# Substitutions in a nanobody designed against FliT

The target is the flagellar protein FliT from Psychromonas.

Target sequence: MNNIKAKLEQIFEFEKELNILLDEEDYESFKQQQDLFAAQLKDFLKKYSQAELNEEITQLKRLDDLVEKLRERADIDAKKLKAQSLKMQRNKSKINAYK

Starting nanobody, numbered sequentially rather than by an antibody scheme: DVQLVESGGGLVQPGGSLRLSCAASGRRSRWYDLGWFRQAPGKEREFIGAIMWSIEIPYYAVSEKGRFTISRDNSKNTLYLQMNSLRPEDTAVYYCAAKHKEDDEDHWDEYDYWGQGTLVTVSS

This is the structural model for those sequences.
């Protein structure tokens, strides 16, 4: 009966790794790993019975909260990156005008 | 504020299928978990199931396993209830409801917002 608990622990560790990638500002890896994370969640839902999922409902609700906070964090970082990119694009336009 | 509007109810024969929709609007779904309840005549509201919105994993009352499926639309703030193999005992008003995410219980009195309901009648 530890298979679902062990898999769930792996998913929690993956969520921690995603936060580390945001800490490191490694947004390319974050985006790739986020896609893999989403696939693992879908596989998790398909692999385990509803009864097995219900036994872990408290931990799943905790995971749901963590994933929401991760997405909020990623949205904030994406807005910051977009603002920086717009500044760089304006600087490139000024430089090109002198060429 | 969350506003909830159910649709898709109607008359269906025993053994039939029906898909209910719940359109959610207002502040934001991430503060609220969305679930389905039903109320048959003369009975209390009964929890059917809900979905953990961010990880998209549904969960159900024990009695509803196997015939009903809860899902959401990724592009819309919409919750679905697919009901298969319907029986006359499934005749009820079906409600979409929302509760604060930090509430752990799925009893009806933990849900703060309710739609007006959609009637499902299963009869020959």
């Amino acid at each position: 009966m530890n298979n679902i608990k062990a898999k769930l622990e792996q998913i929690f560790e993956f969520e921690k790794e995603l936060n580390i990638l945001l800490d490191e500002e490694d947004y390319e890896s974050f985006k790739q790993q986020q896609d893999l994370f989403a696939a693992q969640l879908k596989d998790f839902l398909k692999k385990y019975s509803q009864a097995e999922l219900n036994e872990e409902i408290t931990q799943l609700k905790r995971l749901d909260d963590l994933v929401e906070k991760l997405r909020e964090r990623a949205d904030i970082d994406a807005k910051k990156l977009k603002a920086q990119s717009l500044k760089m694009q304006r600087n490139k336009s000024k430089i090109n005008a002198y060429k | 504020d969350v506003q909830l509007v159910e649709s898709g109810g109607g008359l269906v024969q025993p053994g039939g299928s029906l898909r209910l929709s719940c359109a959610a609007s207002g502040r934001r779904s991430r503060w609220y978990d969305l679930g389905w309840f039903r109320q048959a005549p003369g009975k209390e509201r009964e929890f059917i199931g809900a979905i953990m919105w961010s990880i998209e994993i549904p969960y159900y009352a024990v009695s509803e396993k196997g015939r009903f499926t809860i899902s959401r639309d990724n592009s819309k703030n919409t919750l679905y209830l697919q009901m298969n193999s319907l029986r006359p005992e499934d005749t009820a008003v079906y409600y979409c409801a929302a509760k604060h995410k930090e509430d752990d219980e799925d009893h009806w009195d933990e849900y703060d917002y309710w739609g007006q309901g959609t009637l499902v009648t299963v009869s020959s």

All structures and outcomes here are computed, not measured, so real binding may differ.

## 1. I57F

Binder Ile57, in CDR2, rests against the target's Phe44 and Leu60. With phenylalanine in its place, predicted affinity is about the same, and the starting design remains the baseline. The ring keeps target Leu60 but trades Phe44 for Gln50 and Leu53, which suggests that a larger hydrophobic side chain can find comparable packing nearby.

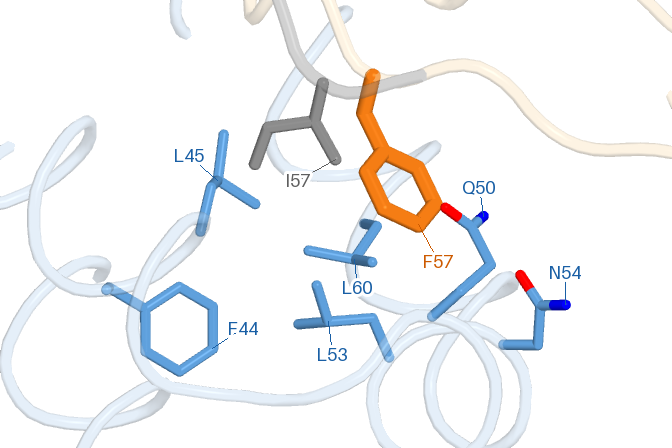
I57F is shown with the old side chain in gray, the new one in orange, and target residues including Phe44, Gln50, Leu53 and Leu60 in blue. In every panel, a dashed line is a polar contact in that particular model; the discussion ignores those that don't recur across predictions.

## 2. R30S

This substitution shortens binder Arg30 in CDR1, which lies against target Glu68 and Glu72 and forms a salt bridge with the latter. The calculation has no clear preference, so the arginine stays. Serine gives up Glu72 but still touches Glu68 and now hydrogen bonds to it. That bond may offset the lost salt bridge, or the bridge may contribute little.

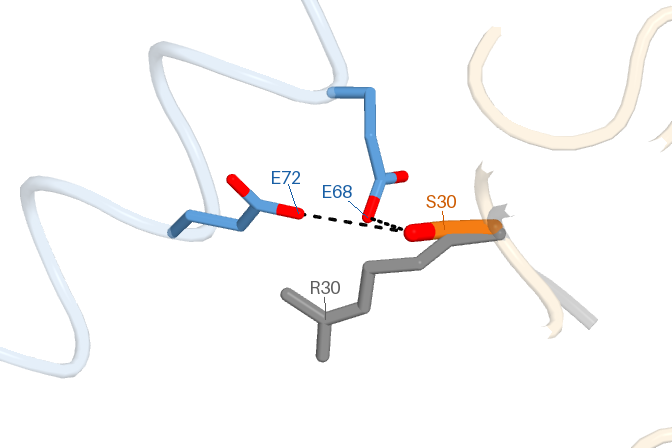
R30S is shown beside target Glu68 and Glu72.

## 3. Y32K

Binder Tyr32, also in CDR1, has no consistent contact with the target. The lysine mutant is predicted to bind more tightly and becomes the baseline.

Lys32 forms a salt bridge with target Asp65, and placing a positive charge beside this acidic stretch of helix probably explains the gain. Elsewhere, binder Arg30 loses its packing against target Glu68 and its bridge to Glu72, while a potentially repulsive approach between binder Arg72 and target Arg71 disappears.

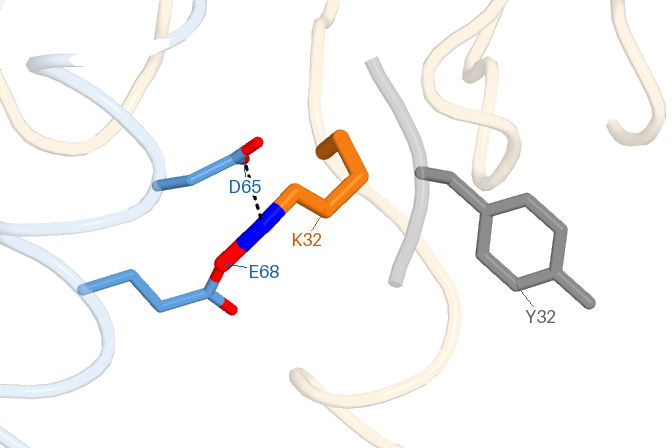
Y32K is shown with target Asp65 and Glu68.

## 4. I55Y

Binder Ile55, in CDR2, nestles among target Leu41, Leu60, Leu63, Asp64 and Val67 and makes a backbone hydrogen bond with Asp64. Tyrosine here is strongly disfavored by the calculation and is not kept.

Tyr55 reaches target Leu45 but loses Leu63, Val67 and the hydrogen bond. The binder shifts, and its neighboring Ser54 loses both a backbone bond to target Asp64 and contact with Val67. The large ring probably fits this hydrophobic patch poorly, and a new salt bridge from binder Lys32 to target Asp64 does not compensate.

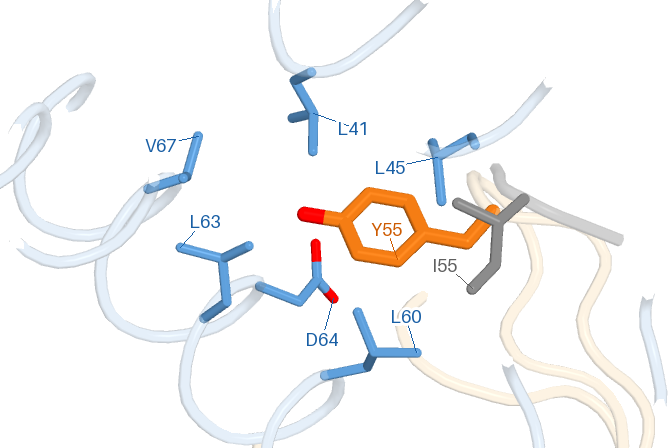
I55Y is shown near target Leu41, Leu45, Leu60, Leu63, Asp64 and Val67, with the old binder laid onto the new pose.

## 5. I55L

Leucine has the same volume as binder Ile55 but branches one carbon farther out, offering a different shape to the same target patch. Predicted affinity is lower, and isoleucine stays. Leu55 retains target Leu41, Leu63 and Asp64, including the backbone bond, but loses Leu60 and Val67. Binder Ser54 also parts from target Val67. The patch appears to select for shape as well as hydrophobicity.

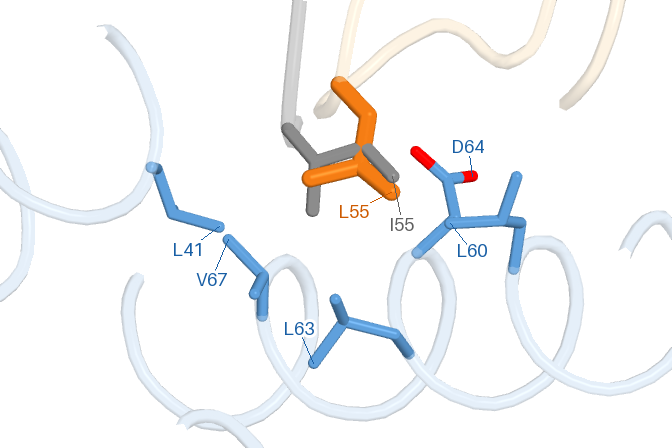
I55L is shown among target Leu41, Leu60, Leu63, Asp64 and Val67.

## 6. W53L

Binder Trp53, in CDR2, only grazes target Asp64. Replacing it with leucine is predicted to stabilize the complex, and W53L joins Y32K in the baseline.

Leu53 has just as little contact with the target, so its own interactions do not explain the result. However, binder Ser54 now packs against target Asp64, and framework Phe68 gains a backbone hydrogen bond with target Gln50. The smaller hydrophobic residue may help indirectly by letting the loop settle against the target.

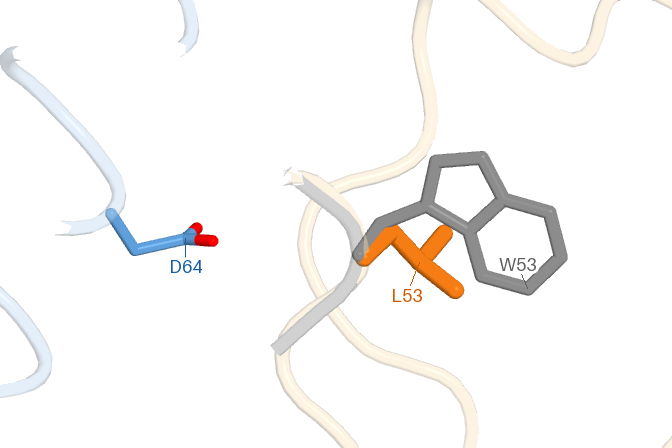
W53L is shown next to target Asp64.

## 7. M52K

In the baseline, Met52 of the binder's CDR2 lies across target Ile57, Leu60, Lys61 and Asp64. The lysine mutant is predicted to bind far more weakly and is set aside. No reliable placement of the binder emerges, so there are no new contacts to interpret. One plausible cause is the cost of putting a charge where methionine provides nonpolar packing.

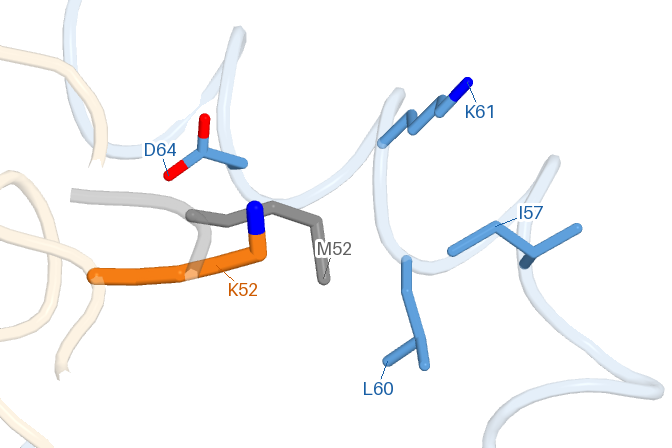
M52K is shown with target Ile57, Leu60, Lys61 and Asp64.

## 8. S54A

Binder Ser54 makes backbone hydrogen bonds with target Asp64 and Arg71 and sits against Asp64, Val67 and Glu68. Removing its hydroxyl leaves predicted affinity essentially unchanged, and the baseline keeps serine. Alanine preserves all of these contacts, suggesting that the position works mainly through its backbone.

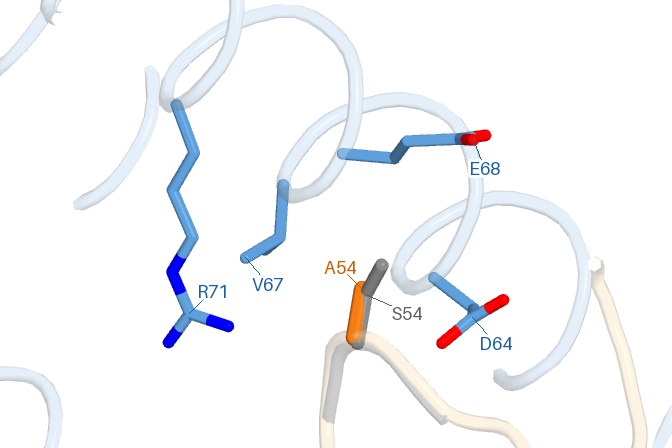
S54A is shown with target Asp64, Val67, Glu68 and Arg71.

## 9. Y59S

Binder Tyr59, in CDR2, leans on target Ile57 and Lys61. Serine is disfavored by the calculation and is not carried forward. It still touches target Ile57 but no longer reaches Lys61. An aromatic ring can cover the hydrocarbon portion of a lysine, and losing that packing probably outweighs the relief of like-charge approaches from binder Asp33 to target Asp64 and binder Lys99 to target Lys61.

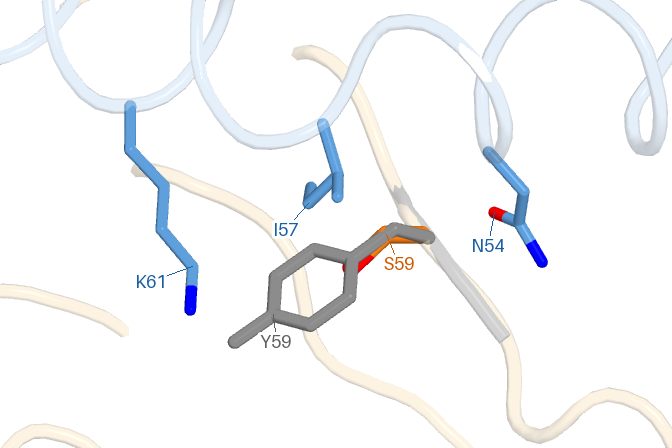
Y59S is shown beside target Asn54, Ile57 and Lys61.

## 10. M52R

Arginine replaces binder Met52 at its contact with target Ile57, Leu60, Lys61 and Asp64. Predicted affinity is much lower, so methionine stays.

Arg52 forms salt bridges with target Asp64 and Asp65 but leaves Ile57 and Leu60. The binder moves, and its Ser54 exchanges packing and a backbone bond with target Asp64 for a different hydrogen bond to that residue. The new charge pairs seem unable to repay the lost nonpolar packing and the altered fit.

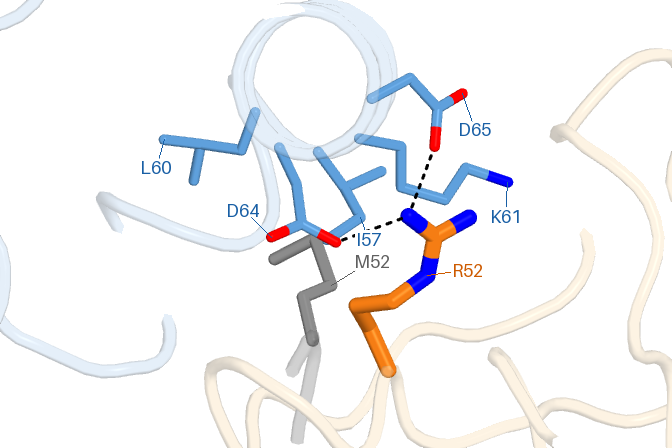
M52R is shown with target Ile57, Leu60, Lys61, Asp64 and Asp65.

## 11. Y59I

Here a branched aliphatic side chain replaces the ring of binder Tyr59, which contacts target Ile57 and Lys61. The substitution is predicted to destabilize the complex and is dropped. Like serine, isoleucine keeps only target Ile57, and binder Met52 loses its own contact with that residue. Hydrophobicity alone apparently cannot replace the reach and flat face of tyrosine.

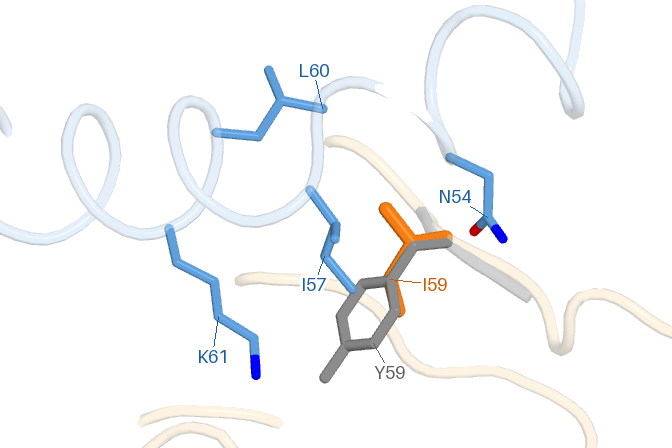
Y59I is shown near target Asn54, Ile57, Leu60 and Lys61.

## 12. Y59D

This mutant puts a negative charge where binder Tyr59 meets target Ile57 and Lys61. It is predicted to bind more weakly, and tyrosine is retained.

Asp59 touches target Ile57 and forms a salt bridge with Lys61, but does not pack against the lysine. Binder Met52 also loses target Ile57, and framework Tyr60 loses a backbone hydrogen bond with target Asn54. Taken with serine and isoleucine, this suggests that covering Lys61 is worth more here than pairing with its charge.

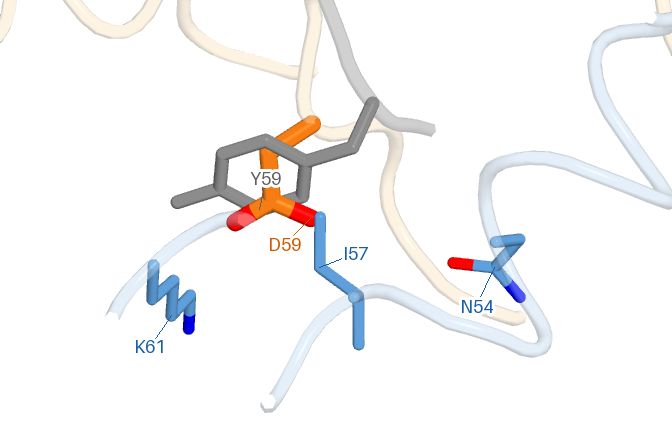
Y59D is shown with target Asn54, Ile57 and Lys61.

## 13. S54N

Asparagine brings a larger polar group to binder Ser54, which contacts target Asp64, Val67, Glu68 and Arg71. The calculation neither favors nor disfavors it appreciably, and the baseline stands. Asn54 keeps the existing contacts and adds a hydrogen bond to target Asp64. That bond may only repay the cost of taking the polar groups out of water.

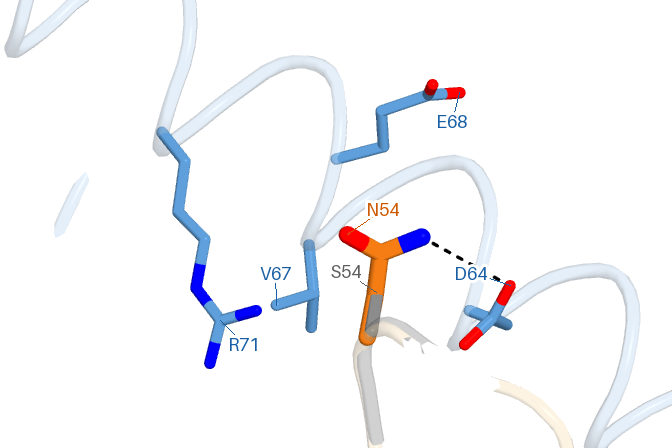
S54N is shown among target Asp64, Val67, Glu68 and Arg71.

## 14. L53N

Binder Leu53, in marginal contact with target Asp64, becomes a polar residue of similar size. Predicted affinity is lower, so leucine stays.

Asn53 likewise scarcely meets the target, but the contacts that arrived with W53L vanish: binder Ser54 packing against target Asp64, and the backbone bond between binder Phe68 and target Gln50. This supports the idea that leucine positions the loop better than either tryptophan or asparagine.

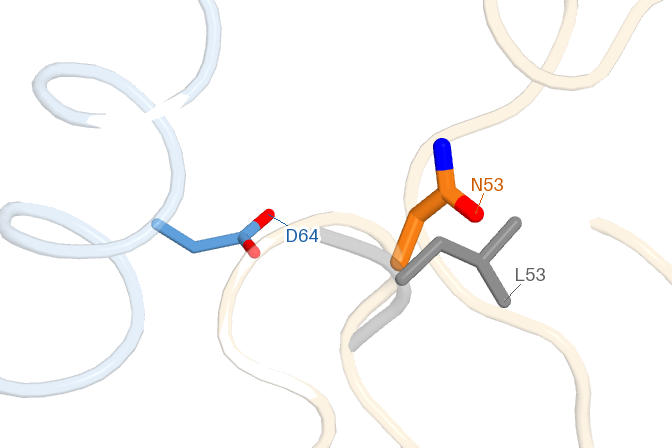
L53N is shown beside target Asp64.

## 15. I55M

Flexible, unbranched methionine replaces binder Ile55 amid target Leu41, Leu60, Leu63, Asp64 and Val67. The change is predicted to destabilize the complex greatly and is not adopted.

Met55 picks up target Leu45 but loses Leu41, Val67 and the backbone bond to Asp64. Binder Ser54 also loses its backbone bond and packing with target Asp64, although it gains another hydrogen bond there. Isoleucine's compact, beta-branched shape probably both fits the patch and holds the adjacent backbone in place.

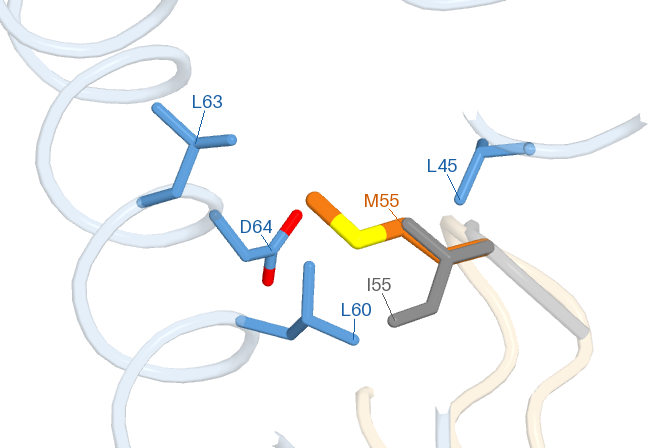
I55M is shown near target Leu45, Leu60, Leu63 and Asp64, with the old binder laid onto the new pose.

## 16. P58V

Binder Pro58, in CDR2, sits against target Leu45. The calculation strongly disfavors valine, and proline remains.

Val58 makes a backbone hydrogen bond with target Gln50, while binder Phe68 loses its own. Contact with target Leu45 passes from position 58 to binder Ile57. These modest exchanges do not readily explain so large an effect, which may instead reflect the loss of proline's restraint on the backbone.

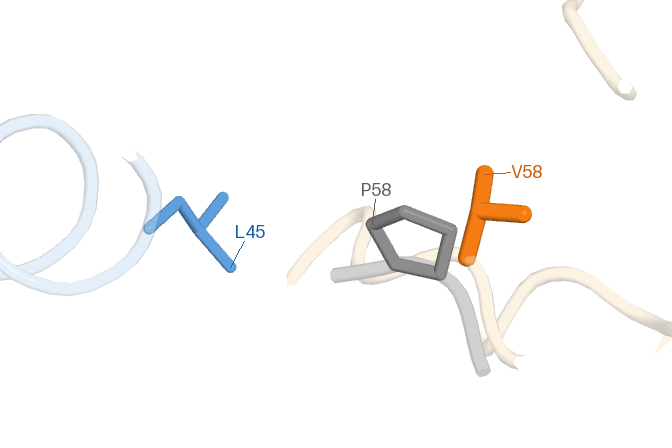
P58V is shown next to target Leu45.

## 17. M52N

A short, neutral amide replaces the side chain of binder Met52, which spans target Ile57, Leu60, Lys61 and Asp64. This mutant is predicted to bind much more weakly, leaving the baseline unchanged. Its position on the target is too uncertain for contacts to be assigned. Since asparagine is uncharged, the likely problem it shares with lysine and arginine is polarity at a site suited to nonpolar packing.

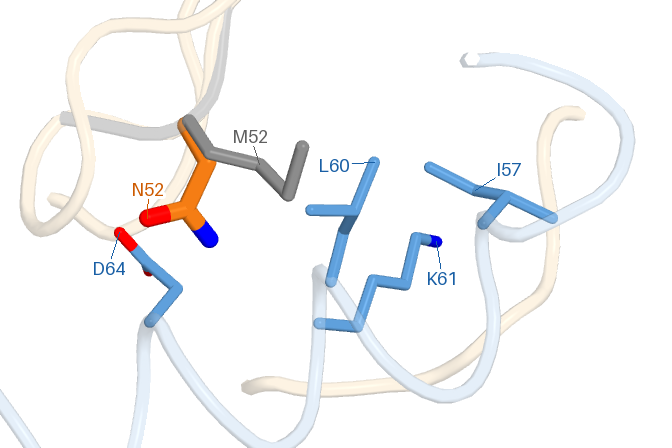
M52N is shown with target Ile57, Leu60, Lys61 and Asp64, with the mutant laid onto the baseline's pose.

## What the predictions favor against FliT

The best design overall carries Y32K and W53L and has higher predicted affinity than the starting nanobody.

Final sequence: DVQLVESGGGLVQPGGSLRLSCAASGRRSRWKDLGWFRQAPGKEREFIGAIMLSIEIPYYAVSEKGRFTISRDNSKNTLYLQMNSLRPEDTAVYYCAAKHKEDDEDHWDEYDYWGQGTLVTVSS

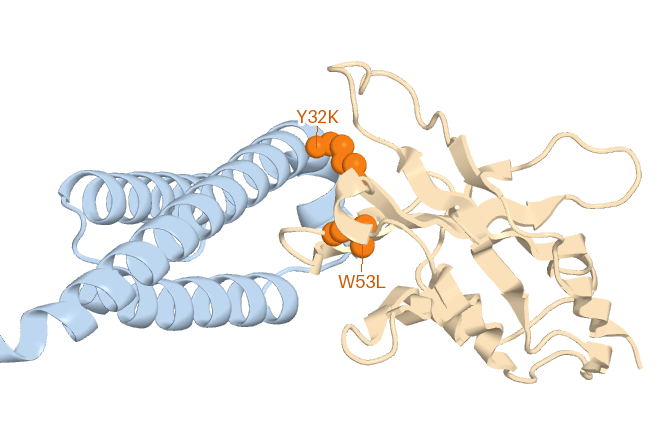
The final complex is shown with the target in pale blue, the binder in pale orange, and the Y32K and W53L side chains as orange spheres.

The modelled interface rests mainly on the binder's CDR2. The predictions favor isoleucine at 55, fitted against target Leu41, Leu60, Leu63 and Val67, and nonpolar methionine at 52, across target Ile57, Leu60, Lys61 and Asp64. They also favor proline at 58, beside target Leu45, and a tyrosine ring at 59, over target Ile57 and Lys61.

Around this core, the calculation prefers a lysine at binder position 32 to pair with target Asp65, and a leucine at 53 that probably supports the loop. Other binder positions are more tolerant. Position 54 accepts serine, alanine or asparagine, all of which keep the backbone bonds to target Asp64 and Arg71. Position 57 accepts isoleucine or phenylalanine, and position 30 accepts arginine or serine.

The predictions argue against polar or charged residues at binder position 52, asparagine at 53, reshaping the side chain at 55, and removing the proline at 58 or the ring at 59. A new salt bridge is favored where the old residue makes no steady contact, but disfavored where it comes at the expense of core packing.